# Side-chain choices in a lysozyme minibinder

The target is lysozyme: MGYFRNDKYYPYNDTEGFLTVGFGHKVLPNENFNNGITEIEALRLLDKDIAIAESQLSKLNLTIPKDWQDFMIIMIFQLGLSGTMKFKKMIQALRDANYTEAIKQAKDSLWYRQTPNRVNAMIAQLTNK

The starting binder: IDRKVLAGMVLGDHLAGAKSVVFEPDPDDPDKVRVTVTYPDGSVFIFRLSKELARALQELLSQ

Folding the sequences together gives this model.
Amino acid sequence: MGYFRNDKYYPYNDTEGFLTVGFGHKVLPNENFNNGITEIEALRLLDKDIAIAESQLSKLNLTIPKDWQDFMIIMIFQLGLSGTMKFKKMIQALRDANYTEAIKQAKDSLWYRQTPNRVNAMIAQLTNK
Amino acid sequence: IDRKVLAGMVLGDHLAGAKSVVFEPDPDDPDKVRVTVTYPDGSVFIFRLSKELARALQELLSQ
Repeated sequence: MGYFRNDKYYPYNDTEGFLTVGFGHKVLPNENFNNGITEIEALRLLDKDIAIAESQLSKLNLTIPKDWQDFMIIMIFQLGLSGTMKFKKMIQALRDANYTEAIKQAKDSLWYRQTPNRVNAMIAQLTNK
Repeated sequence: IDRKVLAGMVLGDHLAGAKSVVFEPDPDDPDKVRVTVTYPDGSVFIFRLSKELARALQELLSQ
């Protein structure tokens, strides 16, 4: 994504200036994707990044329904664990099973203003609202 | 967690502001879908995606 040509994905800078490739993978200092990657390779990177986000979600020790587990995994994938933890009111609302408030807090953010299509799509996947 | 859905969300971020998005079978590769994106300024981008990923993107755009 970003720079897609000749059926390959090339690195690009995201809106925050991080070098990124494929489906949102932030390039590590020891990685080089300058020759481009295929869709299959981009999906493999996404798999690894999601597994990390899943592990990080467990550290929040939340008891939440499956739909919200998926929401939080996607959020952590995009913002990292530390960025996600800044959403204190949203996380407290989830602990209180107040899903209407959790959605309100997710939308009351620079995150929502910068990536509204993604956040709206994430909310649309929820059944507990 | 459906990786196709997540990949579709990432692609959807890049389609913000598009005038139209057209999905059609790729004439050269039967396993691919041609996606044509047109922006208000007249620029056009053409992608070839797997059928699996194209369906995820279509579902996201239809809400």

All structures and binding changes here come from computational prediction, not laboratory measurement.

## The N-terminus and first helix

The starting design serves as the reference until a candidate outranks it. Is I1→M, which replaces a binder isoleucine resting against target D70 and I73, predicted to give a stronger or weaker binder?

Neither: it is about on par, and I1 stays. Methionine still meets target D70 and trades I73 for I74 and Q125, suggesting that this terminal loop can seat a hydrophobic side chain in several ways.

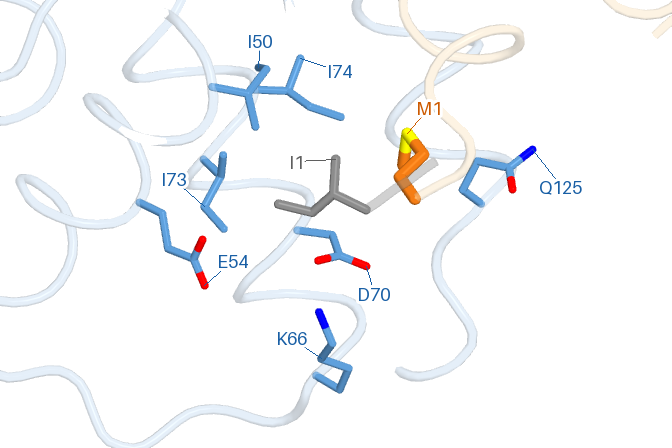
I1→M near target D70, I73, I74 and Q125, with the old side chain gray, the new one orange and target residues blue. The close-ups each come from a single predicted structure, whose polar contacts are dashed; only those that persist from model to model count as bonds in the text.

Imagine a candidate differing only by D13→S, where the binder's aspartate touches target T115 and forms a salt bridge with R118. How would its predicted affinity compare?

It is lower, so D13 stays. The candidate cannot be placed reliably on the target, plausibly because a neutral serine cannot replace the charge pairing.

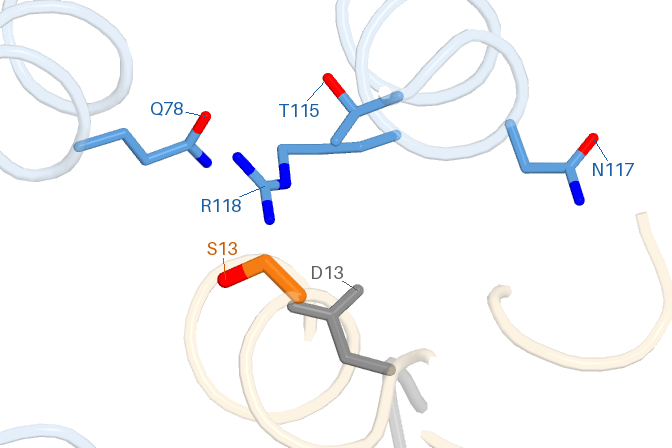
D13→S beside target T115 and R118.

What does L6→A do to the modelled strength of the complex, given that this binder leucine sits among target L46, I50 and I74?

Nothing notable, and L6 is retained. Alanine only grazes target L46 and I74. The contacts do not explain why losing so much hydrophobic packing is tolerated.

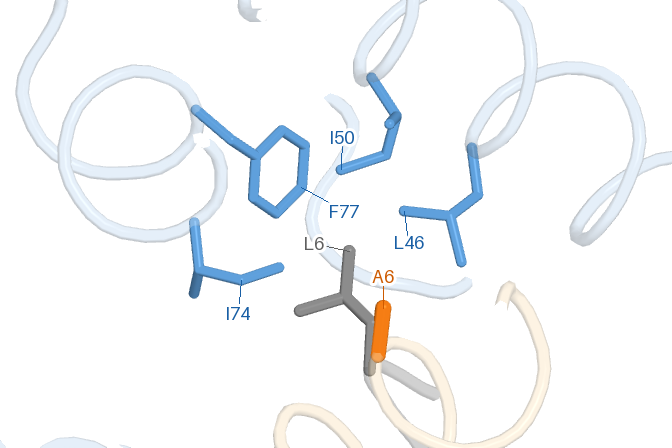
L6→A among target L46, I50, I74 and F77.

I1→W puts a large ring where the binder's isoleucine meets target D70 and I73. Is predicted binding stronger or weaker?

Neither, so the reference stands. Tryptophan makes a backbone hydrogen bond to target D70 and lies against D70, F71, I74, M122 and Q125. Binder V10, F47 and R48 also gain contacts, so a richer set of contacts need not mean a better design.

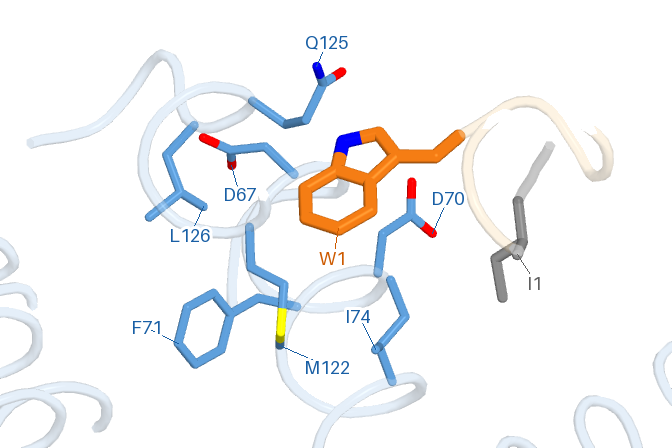
I1→W near target D70, F71, I74, M122 and Q125.

Suppose the edit is I1→E, again replacing the isoleucine beside target D70 and I73. How would computed affinity compare?

It falls, and I1 remains. No dependable bound arrangement emerges. Since isoleucine, methionine and tryptophan all serve here, the likely trouble is a negative charge near target D70 and its nonpolar neighbors.

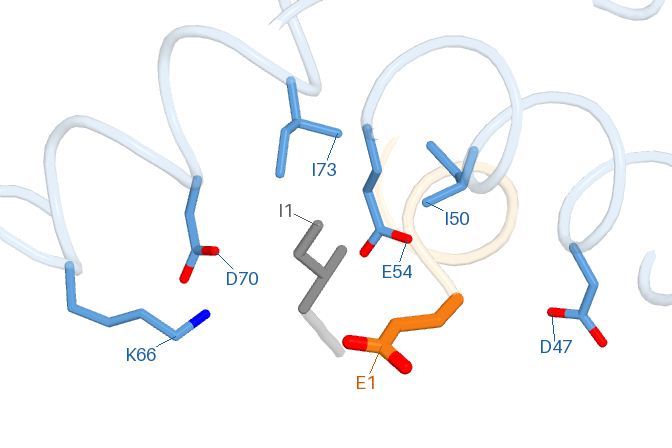
I1→E, with the candidate laid onto the earlier design's pose, near target E54, D70 and I73.

## The second helix and third strand

Binder L53, in the second helix, leans on target F23 and E39. What does L53→K do to the predicted strength of the complex?

It weakens it, and the edit is dropped. The binder's placement becomes uncertain. Lysine could in principle pair with target E39, but a nonpolar partner for F23 probably matters more.

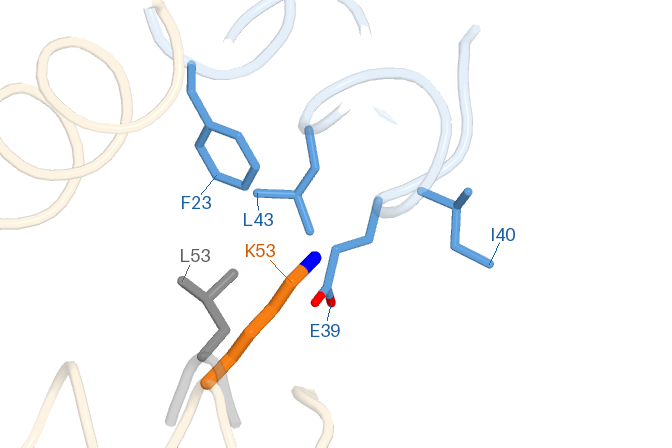
L53→K, with the candidate laid onto the earlier design's pose, beside target F23 and E39.

F45→M changes a residue in the binder's third strand that has no consistent target contact. Is the candidate predicted to bind more strongly or more weakly?

More strongly, and it becomes the reference. Methionine also lacks a steady partner, although binder R48 now reaches target F4. The effect may be indirect, and the contacts leave its cause open.

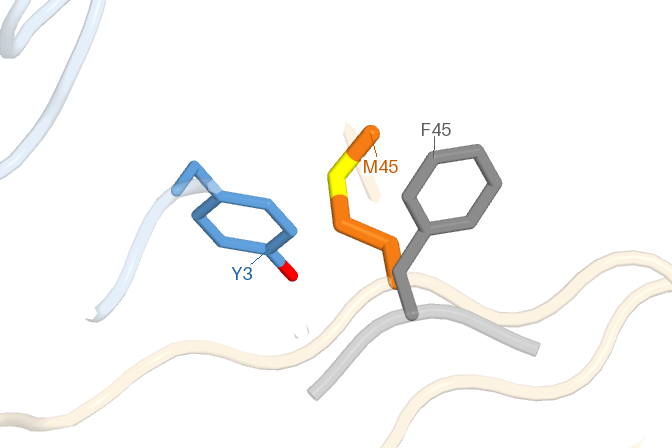
F45→M near target Y3, with the old binder laid onto the new pose.

## Along the first helix

Picture the reference, now carrying M45, with A7→M at a binder alanine that touches target F23. How would predicted affinity compare?

It is lower, so A7 stays. Methionine reaches target F23, L43 and L46, and new contacts appear elsewhere, including a salt bridge from binder K32 to target E39. However, binder S50 loses its hydrogen bonds to target E39, and binder D13 leaves target T115. The added bulk seems to shift the binder out of its preferred seat.

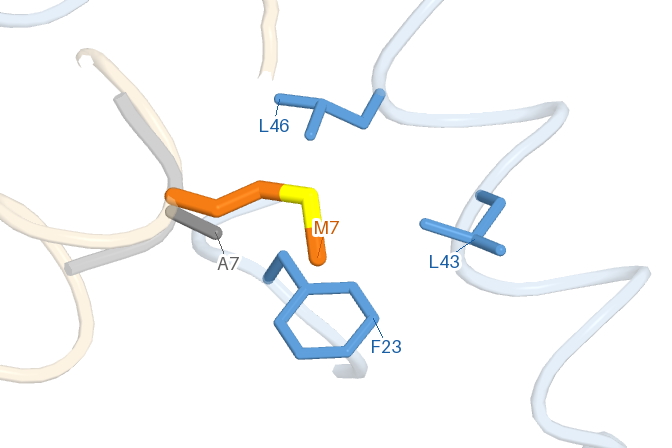
A7→M against target F23, L43 and L46.

What does V5→T do to the computed strength of the complex, when the binder's valine only brushes target Q125?

Little, and V5 is kept. Threonine makes no lasting target contact, so this position probably lies too far to the edge for a similarly sized polar group to matter.

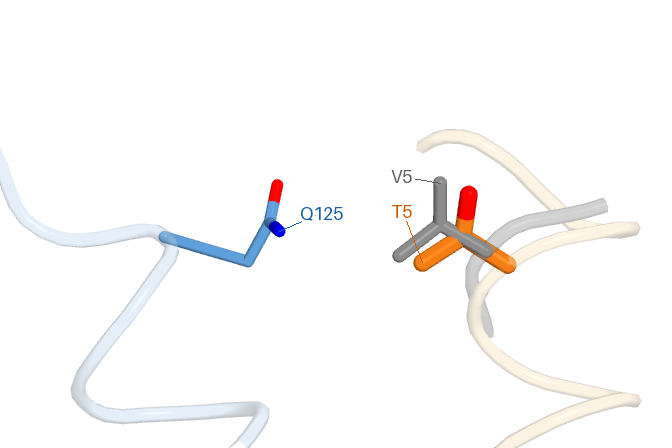
V5→T near target Q125.

## The third strand and the target's N-terminal loop

Is I46→F, at a binder residue that only skims target F4, expected to make binding stronger or weaker?

Neither, and I46 stays. Phenylalanine likewise skims target F4, while binder R3 shifts its packing from target L43 to D47. The larger ring apparently finds little extra surface to cover.

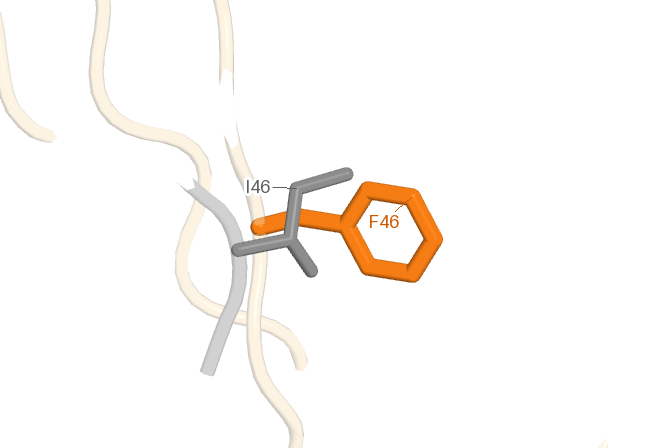
I46→F, with the old binder laid onto the new pose and no target residue close enough to draw.

Imagine R48→Y, replacing a binder arginine that touches target F4, forms a salt bridge with D7 and makes a backbone hydrogen bond to Y9. How would modelled affinity compare?

It is roughly unchanged, and R48 remains. Tyrosine gives up those contacts and lies against target R5. Either that packing compensates, or the original interactions contribute little.

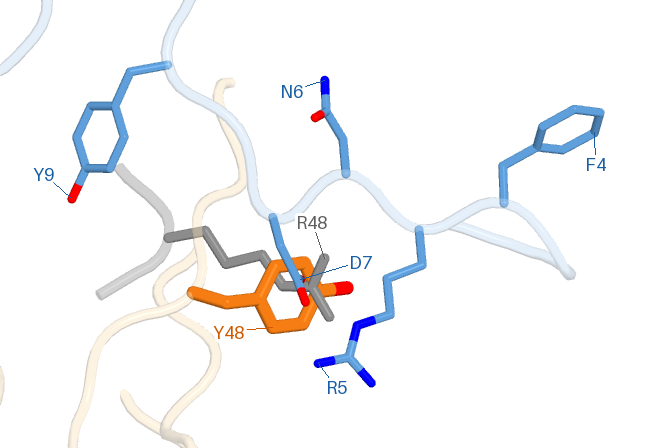
R48→Y among target F4, R5, D7 and Y9.

## The first helix and third strand

What does D13→R do to the predicted strength of the complex, reversing the binder charge that sits by target T115 and pairs with R118?

It weakens it greatly, and D13 stays. The prediction settles on no trustworthy arrangement. Whereas serine merely removes the salt bridge, arginine probably adds repulsion from target R118.

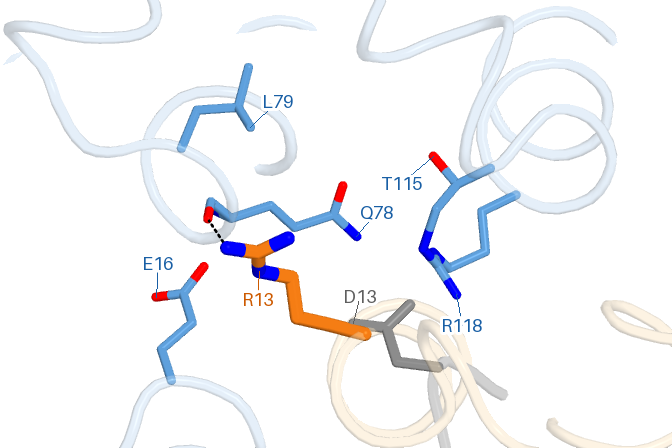
D13→R near target E16, T115 and R118.

M45→V shortens a binder side chain that has no steady partner on the target. Is computed binding stronger or weaker?

About the same, so M45 carries forward. Valine makes no consistent contact either. Perhaps the earlier gain owes more to removing phenylalanine than to methionine itself.

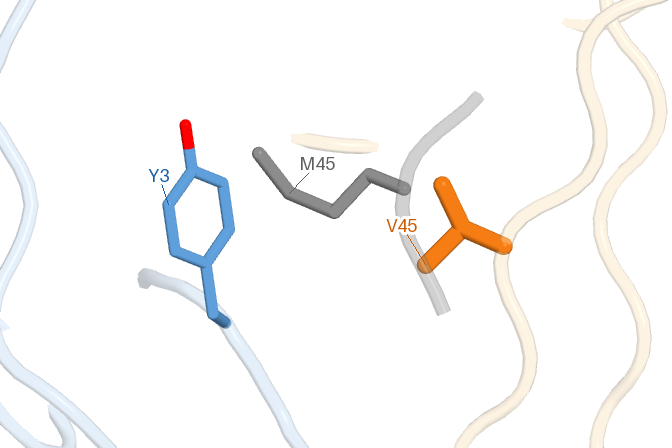
M45→V near target Y3.

Consider a candidate with A7→K, where the binder's alanine faces target F23. How would its expected affinity compare?

It is far lower, and A7 is retained. No reliable binding geometry is found. Together with the methionine result, this suggests a tight, nonpolar site where bulk is costly and buried charge costlier still.

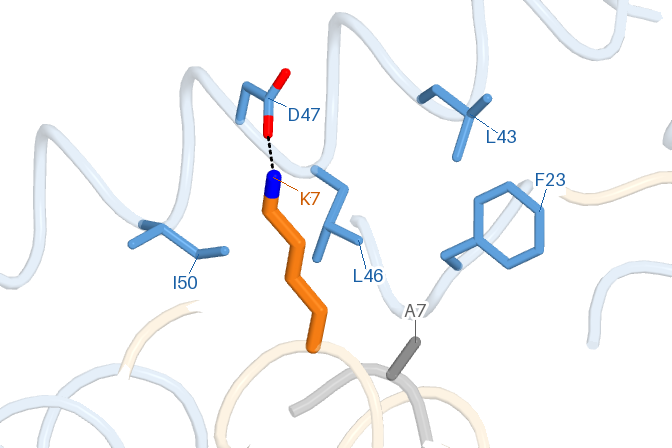
A7→K near target F23, L43, L46 and D47.

In the current reference, binder F47 has no stable target contact. What does F47→M do to the modelled strength of the complex?

Nothing notable, so the reference is unchanged. Methionine lightly touches target F4, and binder H14 and M45 both meet target Y3, but these additions appear to count for little.

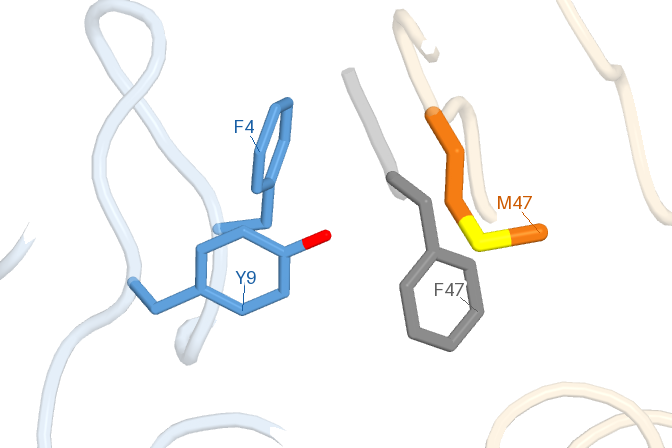
F47→M beside target F4 and Y9.

## The second helix and the sheet

L60→Y replaces a leucine in the binder's second helix that rests on target A121. Is the candidate a stronger or weaker binder in the prediction?

Far stronger, and it becomes the reference. Tyrosine spreads across target N117, R118 and A121 and forms a hydrogen bond to the R118 backbone. A broad ring tipped with a hydroxyl likely suits this helix surface, which offers both packing and a polar partner.

Other shifts may contribute: binder I1, R3 and L6 gain contacts with target I50, D47 and F77, respectively. Meanwhile, binder D13 loses target T115, and binder R48 loses target F4.

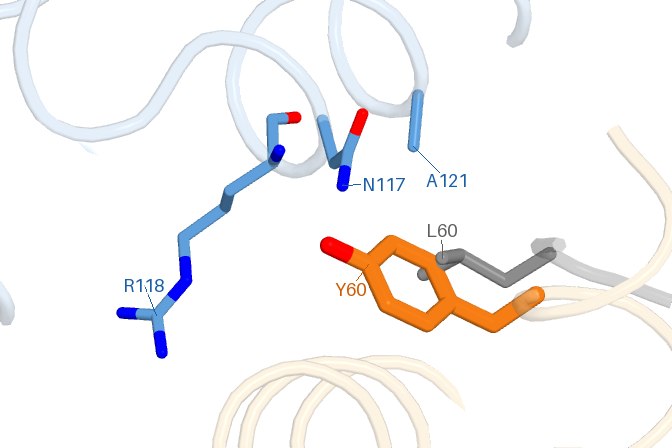
L60→Y against target N117, R118 and A121.

With Y60 in place, binder F47 lies against target F4. Imagine F47→M on this reference: how would predicted affinity compare?

It is higher, and the edit is kept. Methionine also lies against target F4, so the contacts alone do not explain the gain. Its flexible chain may fit better in the arrangement adopted with Y60, which would account for the same edit being neutral with L60.

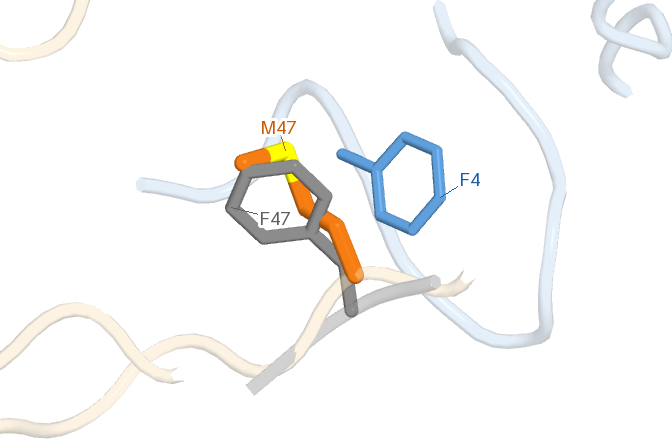
F47→M beside target F4.

## The whole interface

The best design combines F45→M, L60→Y and F47→M. It ranks far above the start, and its interface is predicted with confidence.

Its sequence is: IDRKVLAGMVLGDHLAGAKSVVFEPDPDDPDKVRVTVTYPDGSVMIMRLSKELARALQEYLSQ

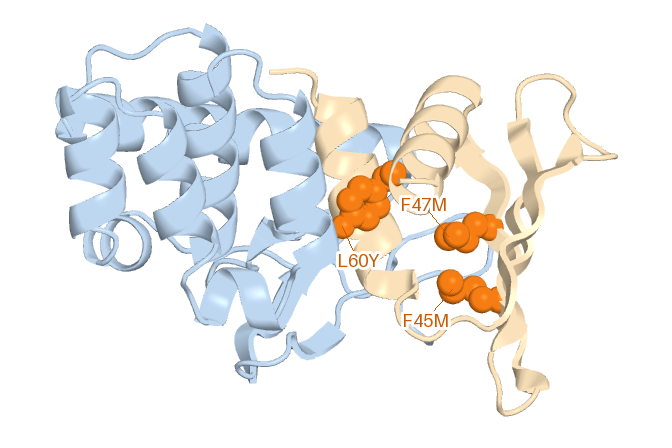
The final complex, with the target pale blue, the binder pale orange and the side chains that differ from the start as orange spheres.

Against the target helix bearing R118, the predictions favor a binder with aspartate at position 13 for the salt bridge and tyrosine at 60 for packing and a backbone hydrogen bond. Around target F23, they favor a small alanine at binder position 7 and a nonpolar leucine at 53. Near the target's N-terminal loop, they prefer methionine or valine to phenylalanine at binder position 45, and methionine at 47 once Y60 is present.

Binder R3 pairs with target D47, and binder S50 hydrogen-bonds to target E39, in both the starting and best designs, though neither is edited. Binder positions 5, 6, 46 and 48 tolerate the replacements tried, and position 1 accepts varied hydrophobic side chains. The predictions disfavor glutamate at 1, bulk at 7, lysine at 7 or 53, and removing or, especially, reversing the negative charge at 13.